Variants of a nanobody designed against rat kininogen-1

The binder covers a mostly helical surface on a cystatin-type domain of rat kininogen-1. The patch takes in one face of the helix near the domain's N-terminus, part of a neighboring strand, and a short helical segment with the loop that leads into it.

Target sequence: CNDESLFQAVDTALKKYNAGLKSGNQFVLYQVTEGTKKDGSKTFYSFKYQIKEGNCSVQSGFAWQDCDFKDAEEAATGECTATLEKRRNNKFSIATQICNITPGK

Starting binder, a 118-residue nanobody (VHH): EVQLVESGGGLVQAGGSLRLSCAASGFAFGFANVGWYRQAPGKQRVVVASIIDYFKTDYPDSVKGRFTISRDNAKNTVYLQMNSLKPEDTAVYYCAKLRGNGYEPSHWGQGTQVTVSS

Co-folded model of the target and the binder:
């Protein structure tokens, strides 16, 4: 799917996920594996994405795009499924988001 | 580890064309801001093309209409198509990954030489 809004939805979802973390490092997007758009009276984007622990603190003020991945053997990994509603002006609200994290090592 | 590897540089006559490639790895390529920069001898490195905010391309007036940045997310590769080349385009060309905030370069490739003869 080449929809600009899918890219923005994934960014929104990951930023929200990272904002919810109390401590540790931010997670960084590794790959989007599935994505669909459903148009009706409201527009929804549903997708699956993979994340890996980055090397910057959740308190750093950096966006996830500015963090590098932690070393692969040490990095936690995650598998996430999300559905977001597209609002006006390419803004999104999260309908659902679930991430399953596997610790590193 | 972020890696950016440029290729496709060389010697070309004025009026000619070249296509540069930059193979990228170590980050979520399709979601990153990327750009092409060049550095002529004795000058500062300057931007010649960028893709920011996923799809927005931008060019300085000196190359607008002649250079086109594009990317192929399936191949993790960003391209610079350079047409109607002029001797003043002679420079080392660099691929860069840009920050999400402020769009400053954070990672660079090794560079590829482009020489345009008159």
């Amino acid at each position: 799917c080449n929809d600009e809004s899918l890219f923005q939805a994934v960014d929104t979802a990951l930023k929200k996920y990272n904002a919810g973390l109390k401590s540790g490092n931010q997670f960084v997007l590794y790959q989007v594996t599935e994505g669909t758009k459903k148009d009706g009276s409201k527009t929804f984007y549903s997708f699956k994405y993979q994340i890996k622990e980055g090397n910057c603190s959740v308190q750093s003020g950096f966006a996830w795009q500015d963090c590098d991945f932690k070393d692969a053997e040490e990095a936690a990994t995650g598998e996430c499924t999300a559905t977001l509603e597209k609002r006006r002006n390419n803004k999104f609200s999260i309908a659902t988001q679930i991430c399953n994290i596997t610790p590193g090592k | 580890e972020v890696q950016l590897v440029e290729s496709g540089g060389g010697l070309v006559q004025a009026g000619g064309s070249l296509r540069l490639s930059c193979a990228a790895s170590g980050f979520a390529f399709g979601f990153a801001n990327v750009g092409w920069y060049r550095q002529a001898p004795g000058k500062q490195r300057v931007v010649v093309a960028s893709i920011i905010d996923y799809f927005k391309t931008d060019y300085p007036d000196s190359v607008k209409g002649r250079f086109t940045i594009s990317r192929d997310n399936a191949k993790n590769t960003v391209y610079l198509q350079m047409n109607s080349l002029k001797p003043e385009d002679t420079a080392v060309y660099y691929c860069a990954k840009l920050r999400g905030n402020g769009y400053e370069p954070s990672h660079w490739g090794q560079g590829t030489q482009v020489t345009v003869s008159s």

On the target, the N-terminal helix presents Glu4, Phe7, Gln8, Val10 and Asp11, and the strand supplies Leu29. The loop contributes Ala63, followed by the helical Trp64, Gln65 and Asp66. Numbering is sequential along each chain and follows no antibody scheme. All structures and binding outcomes here are in silico predictions, not measurements. Each variant is made from, and compared with, the current lead, which at first is the starting binder.

1. Taken on its own, N101H in CDR3 is predicted to be roughly binding-neutral. The nanobody cannot be placed reliably on the target with either the asparagine amide or the histidine ring, so there are no contacts to compare. The starting binder remains the current lead.

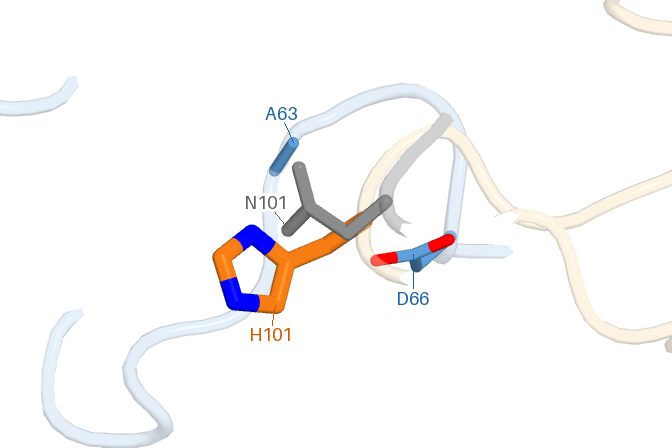
Binder mutation N101H, with the old side chain in gray, the new one in orange, and target Ala63 and Asp66 in blue. Here and below, any dashes link polar atoms that lie close in one sampled model; the text goes by what most predictions agree on, which may be fewer bonds.

2. Predicted binding after G26L in CDR1 and N101I in CDR3 is essentially unchanged. Both mutations add hydrophobic surface to the loops, but the binding mode stays undefined, and neither is kept.

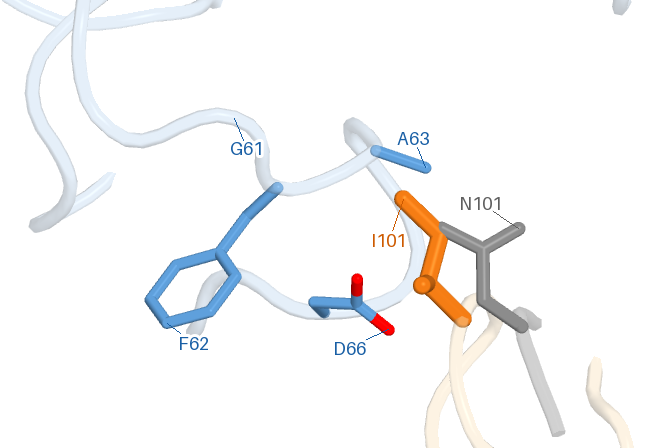
Binder mutation N101I, shown with target Gly61, Phe62, Ala63 and Asp66.

3. Following F27V in CDR1, F55N in CDR2 and H107N in CDR3, predicted binding is enhanced. The nanobody now takes up a defined position, in which its Asn55 lightly brushes target Gln8 and Asn90, while its Val27 and Asn107 make no lasting contact with the target. These sparse contacts do not explain the gain. Removing a bulky ring may relieve crowding or let a loop settle differently, but no single mutation can be credited. All three are carried forward in the new lead.

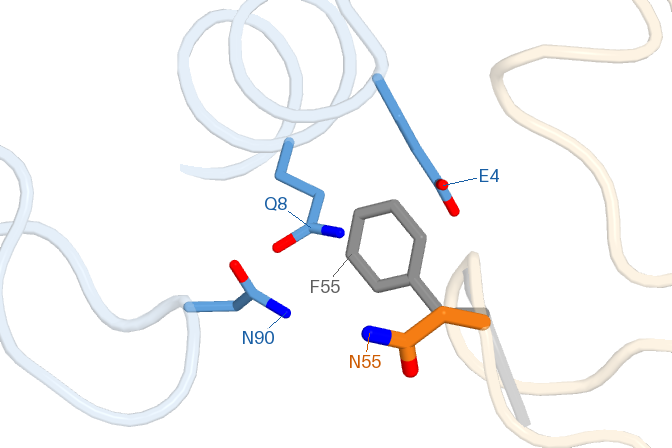
Binder mutation F55N with target Glu4, Gln8 and Asn90, the old binder superimposed on the new pose.

4. Taken together, G30D in CDR1 and Y54L in CDR2 are predicted to disfavor binding strongly. In the current lead, binder Gly30 grazes target Phe7, while binder Tyr54 lies against target Phe7, Gln8 and Asp11 and hydrogen-bonds to Asp11. The variant has no reliable placement. Leucine lacks tyrosine's ring and hydroxyl, and aspartate would put a charge beside a nonpolar ring, so either mutation could be responsible. Both are dropped.

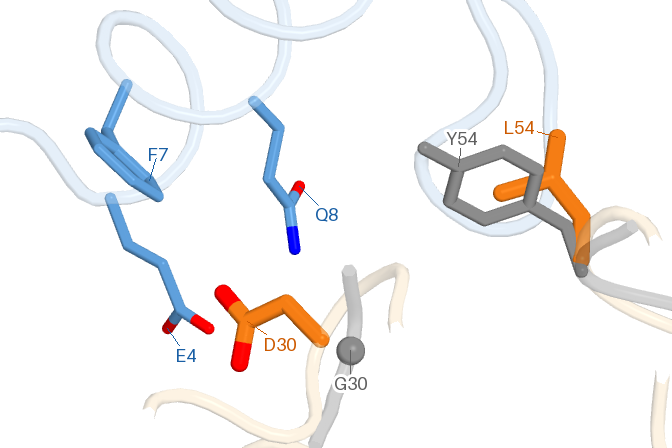
Binder mutations Y54L and G30D with target Glu4, Phe7 and Gln8, the old binder superimposed on the new pose.

5. Predicted binding after F31L in CDR1 is reduced. Binder Phe31 sits against a hydrophobic cluster of target Phe7, Val10, Leu29 and Trp64, and makes a backbone hydrogen bond to target Gln65. With leucine, the binding mode becomes uncertain. Since leucine is also nonpolar, this single mutation suggests that the cluster needs the size and flat face of a ring as well as hydrophobicity. The current lead keeps Phe31.

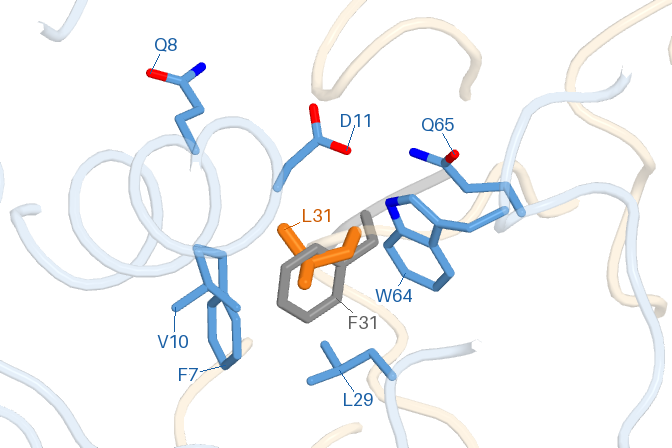
Binder mutation F31L among target residues including Phe7, Val10, Leu29 and Trp64.

6. Following F31I in CDR1 and R99N in CDR3, modelled binding is greatly reduced. The binder gives up both the ring that meets the hydrophobic cluster and the long, positive Arg99 side chain that rests against target Asp66. No dependable pose remains. Isoleucine may fill the cluster poorly, and the short, neutral asparagine may suit an acidic neighbor less well, but the effects cannot be separated. The current lead stands.

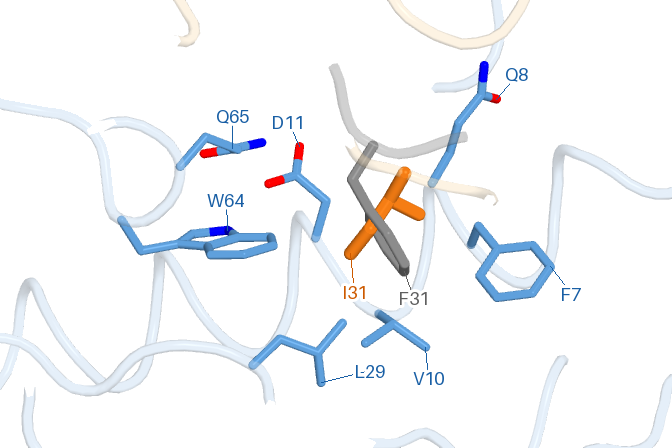
Binder mutation F31I, shown with target residues including Phe7, Val10, Leu29 and Trp64.

7. As a pair, the CDR1 mutations G30T and F31V are predicted to disfavor binding. Two β-branched residues replace the glycine beside target Phe7 and the ring in the hydrophobic cluster, and the nanobody no longer settles in a clear position. The loss is consistent with valine being too small for the cluster, although threonine's share is unknown. Neither mutation is retained.

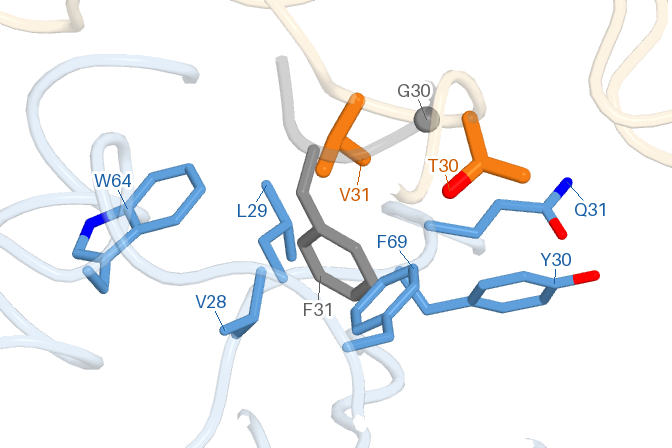
Binder mutations F31V and G30T with target residues including Leu29, Trp64 and Phe69, the old binder superimposed on the new pose.

8. Computed binding after F31I in CDR1 and N55H in CDR2 is sharply reduced. Binder Asn55 has only glancing contact with target Gln8 and Asn90, whereas binder Phe31 is well packed, so loss of that ring is the likelier cause. The variant's contacts cannot be assigned with confidence, and a penalty from the larger histidine remains possible. The current lead is unchanged.

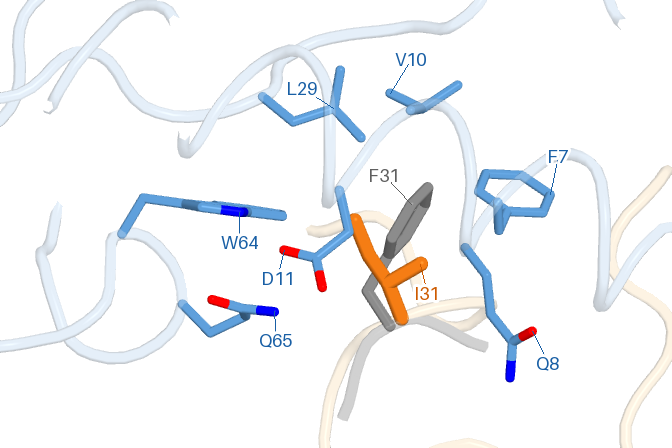
Binder mutation F31I beside target residues including Phe7, Leu29, Trp64 and Gln65.

9. Following G30A in CDR1, with R99F and G102D in CDR3, predicted binding is much weaker. In the current lead, Gly30 skims target Phe7, Arg99 lies against target Asp66, and Gly102 has no persistent partner on the target. The variant lacks a well-defined pose. Its CDR3 loses a positive charge and gains a negative one, which plausibly suits target Asp66 poorly, and replacing two glycines may also restrict the loops. No mutation is isolated, and the set is discarded.

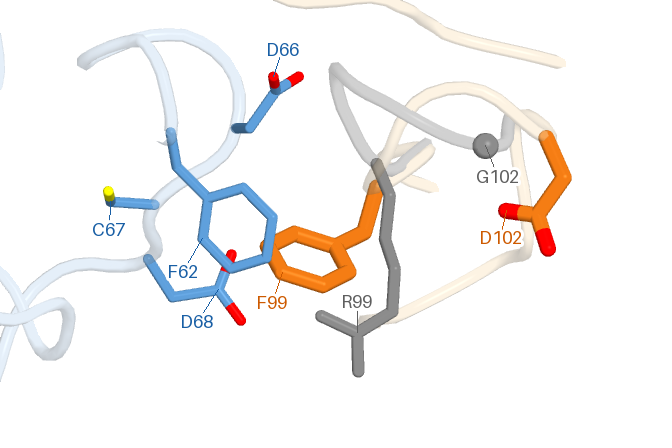
Binder mutations R99F and G102D with target Phe62, Asp66, Cys67 and Asp68, the old binder superimposed on the new pose.

10. In combination, F31V in CDR1 and the CDR3 mutations L98M and N101Y are predicted to disfavor binding strongly. Before the change, binder Leu98 just reaches target Asp66, and binder Asn101 hydrogen-bonds to the backbone of target Gly61. Afterward, no placement is trustworthy. Shrinking binder Phe31 probably contributes, and tyrosine may be too large to reproduce the asparagine's hydrogen bond. None of the three is carried forward.

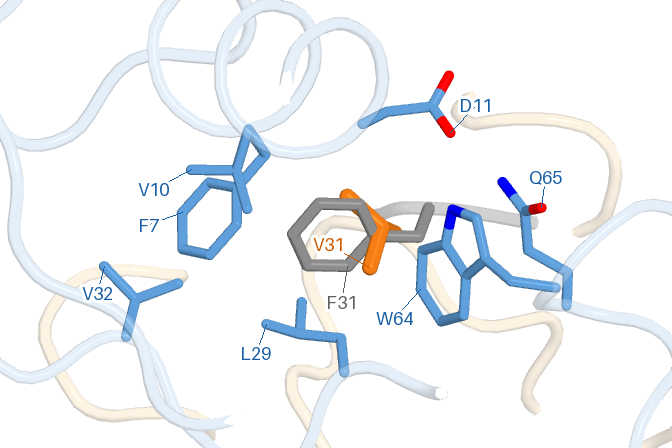
Binder mutation F31V among target residues including Phe7, Val10, Leu29 and Trp64.

11. Predicted binding after F31I in CDR1 and N55K in CDR2 is far lower. Lysine brings a positive charge to a binder position that only skirts target Gln8 and Asn90, while isoleucine again removes the ring from the hydrophobic cluster. The complex is too uncertain to show what the lysine does. All three variants containing F31I fare much worse, which points to that shared mutation without isolating it. The current lead is retained.

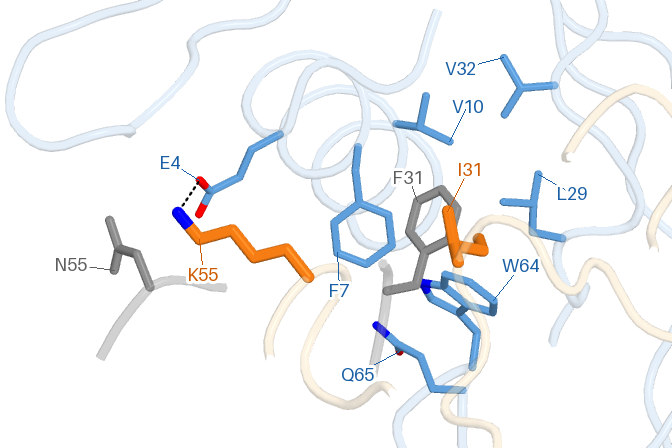
Binder mutations F31I and N55K with target residues including Glu4, Phe7, Leu29 and Trp64.

12. Following F31V in CDR1, with R99K and G100I in CDR3, predicted binding is probably reduced. The nanobody stays on the target in a shifted position. Its Val31 still meets target Phe7, Leu29 and Trp64, but loses Val10 and the backbone hydrogen bond to Gln65, and its Lys99 only grazes target Asp66. Binder Ile100 keeps glycine's backbone hydrogen bond to target Asp66 and adds packing against Gln65 and Asp66. Elsewhere, binder Ala28 gains contact with target Leu29, and binder Asn55 meets and hydrogen-bonds to target Glu4. However, binder Tyr54 no longer packs against target Asp11, and the salt bridges from binder Arg71 to target Glu4 and from binder Lys97 to target Asp66 are lost. The losses seem to outweigh the gains, and the variant is not kept.

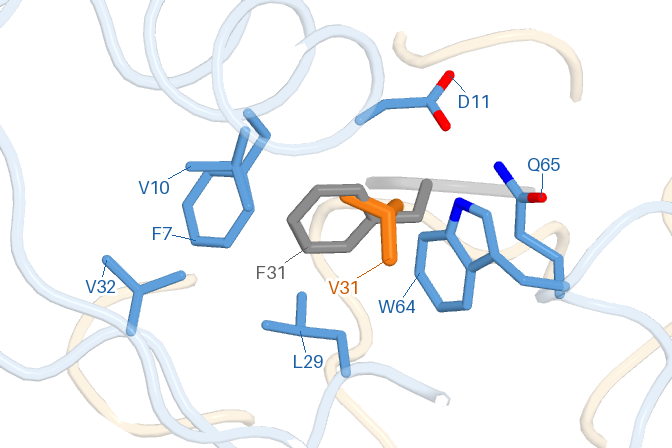
Binder mutation F31V, shown with target residues including Phe7, Leu29, Trp64 and Gln65.

13. Taken on its own, G100M in CDR3 is predicted to favor binding strongly. Binder Gly100 offers only a backbone hydrogen bond to target Asp66. Methionine preserves that bond and lays a long, flexible side chain across target Ala63, Gln65 and Asp66, while binder Tyr54 gains a hydrogen bond to target Gln65. The improvement probably comes from covering surface that glycine leaves bare, without upsetting the rest of the interface. This variant becomes the current lead.

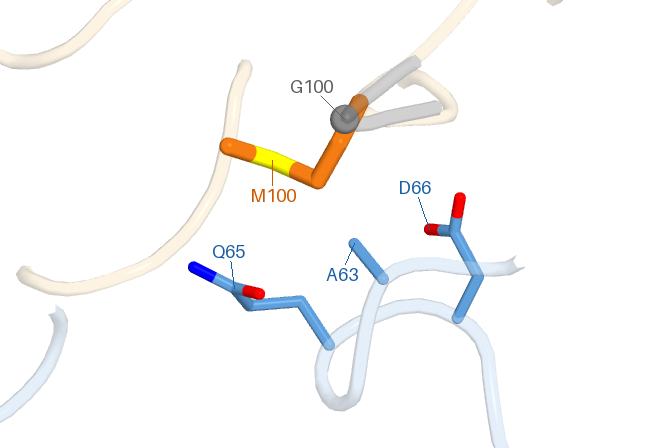
Binder mutation G100M with target Ala63, Gln65 and Asp66.

14. Predicted binding after G30A in CDR1 and M100W in CDR3 is improved. Binder Ala30 now rests against target Phe7, which glycine scarcely reaches. Binder Trp100 covers target Ala63 and Gln65 and keeps the backbone hydrogen bond to Asp66, although it no longer packs against that residue. The added methyl group, the broad indole ring or both may tighten the fit. G30A also occurs in variant 9, so the loss there more likely stems from the accompanying CDR3 mutations. G30A and M100W are both carried forward.

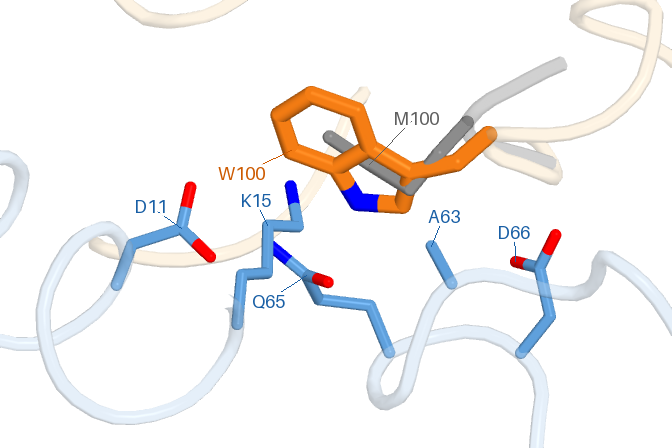
Binder mutation M100W with target Asp11, Lys15, Ala63, Gln65 and Asp66.

Variant 14 is the best design overall, differing from the start by F27V, G30A, F55N, G100W and H107N. Its predicted binding is far better than that of the starting nanobody, and its interface is modelled with moderate confidence.

Final binder sequence: EVQLVESGGGLVQAGGSLRLSCAASGVAFAFANVGWYRQAPGKQRVVVASIIDYNKTDYPDSVKGRFTISRDNAKNTVYLQMNSLKPEDTAVYYCAKLRWNGYEPSNWGQGTQVTVSS

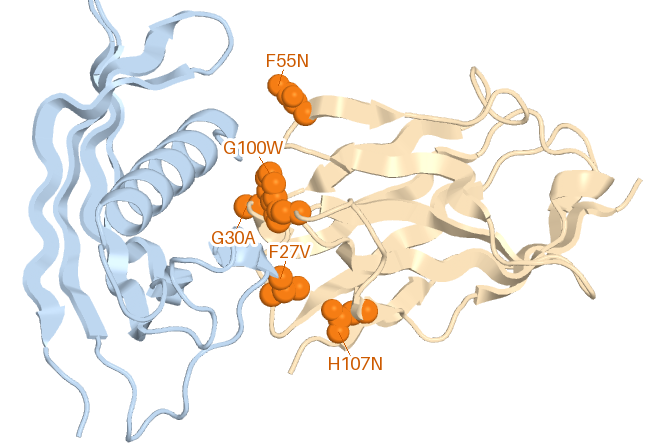
The whole final complex, with the target in pale blue, the binder in pale orange, and the side chains that differ from the start as orange spheres.

For this target, the predictions favor a binder that sets an aromatic ring against the cluster of target Phe7, Val10, Leu29 and Trp64. Phenylalanine at binder position 31 does this, with a small alanine at position 30 also meeting target Phe7. They also favor a large, mostly nonpolar side chain at binder position 100, such as methionine or tryptophan, which covers target Ala63 and Gln65 while the backbone bonds to Asp66.

Polar contacts surround these positions in the favored model. Binder Tyr54 hydrogen-bonds to target Asp11 and Gln65, and binder Arg99 and the backbone of Asn101 engage target Asp66. From the nanobody framework, Arg71 forms a salt bridge with target Glu4 and Asn73 lies against target Phe7, although neither position is varied here.

The predictions argue most consistently against leucine, isoleucine or valine at binder position 31. With less certainty, because these mutations come only in combinations, they also argue against replacing binder Tyr54 or Arg99, and against placing aspartate at binder position 30 or 102 near this partly acidic surface.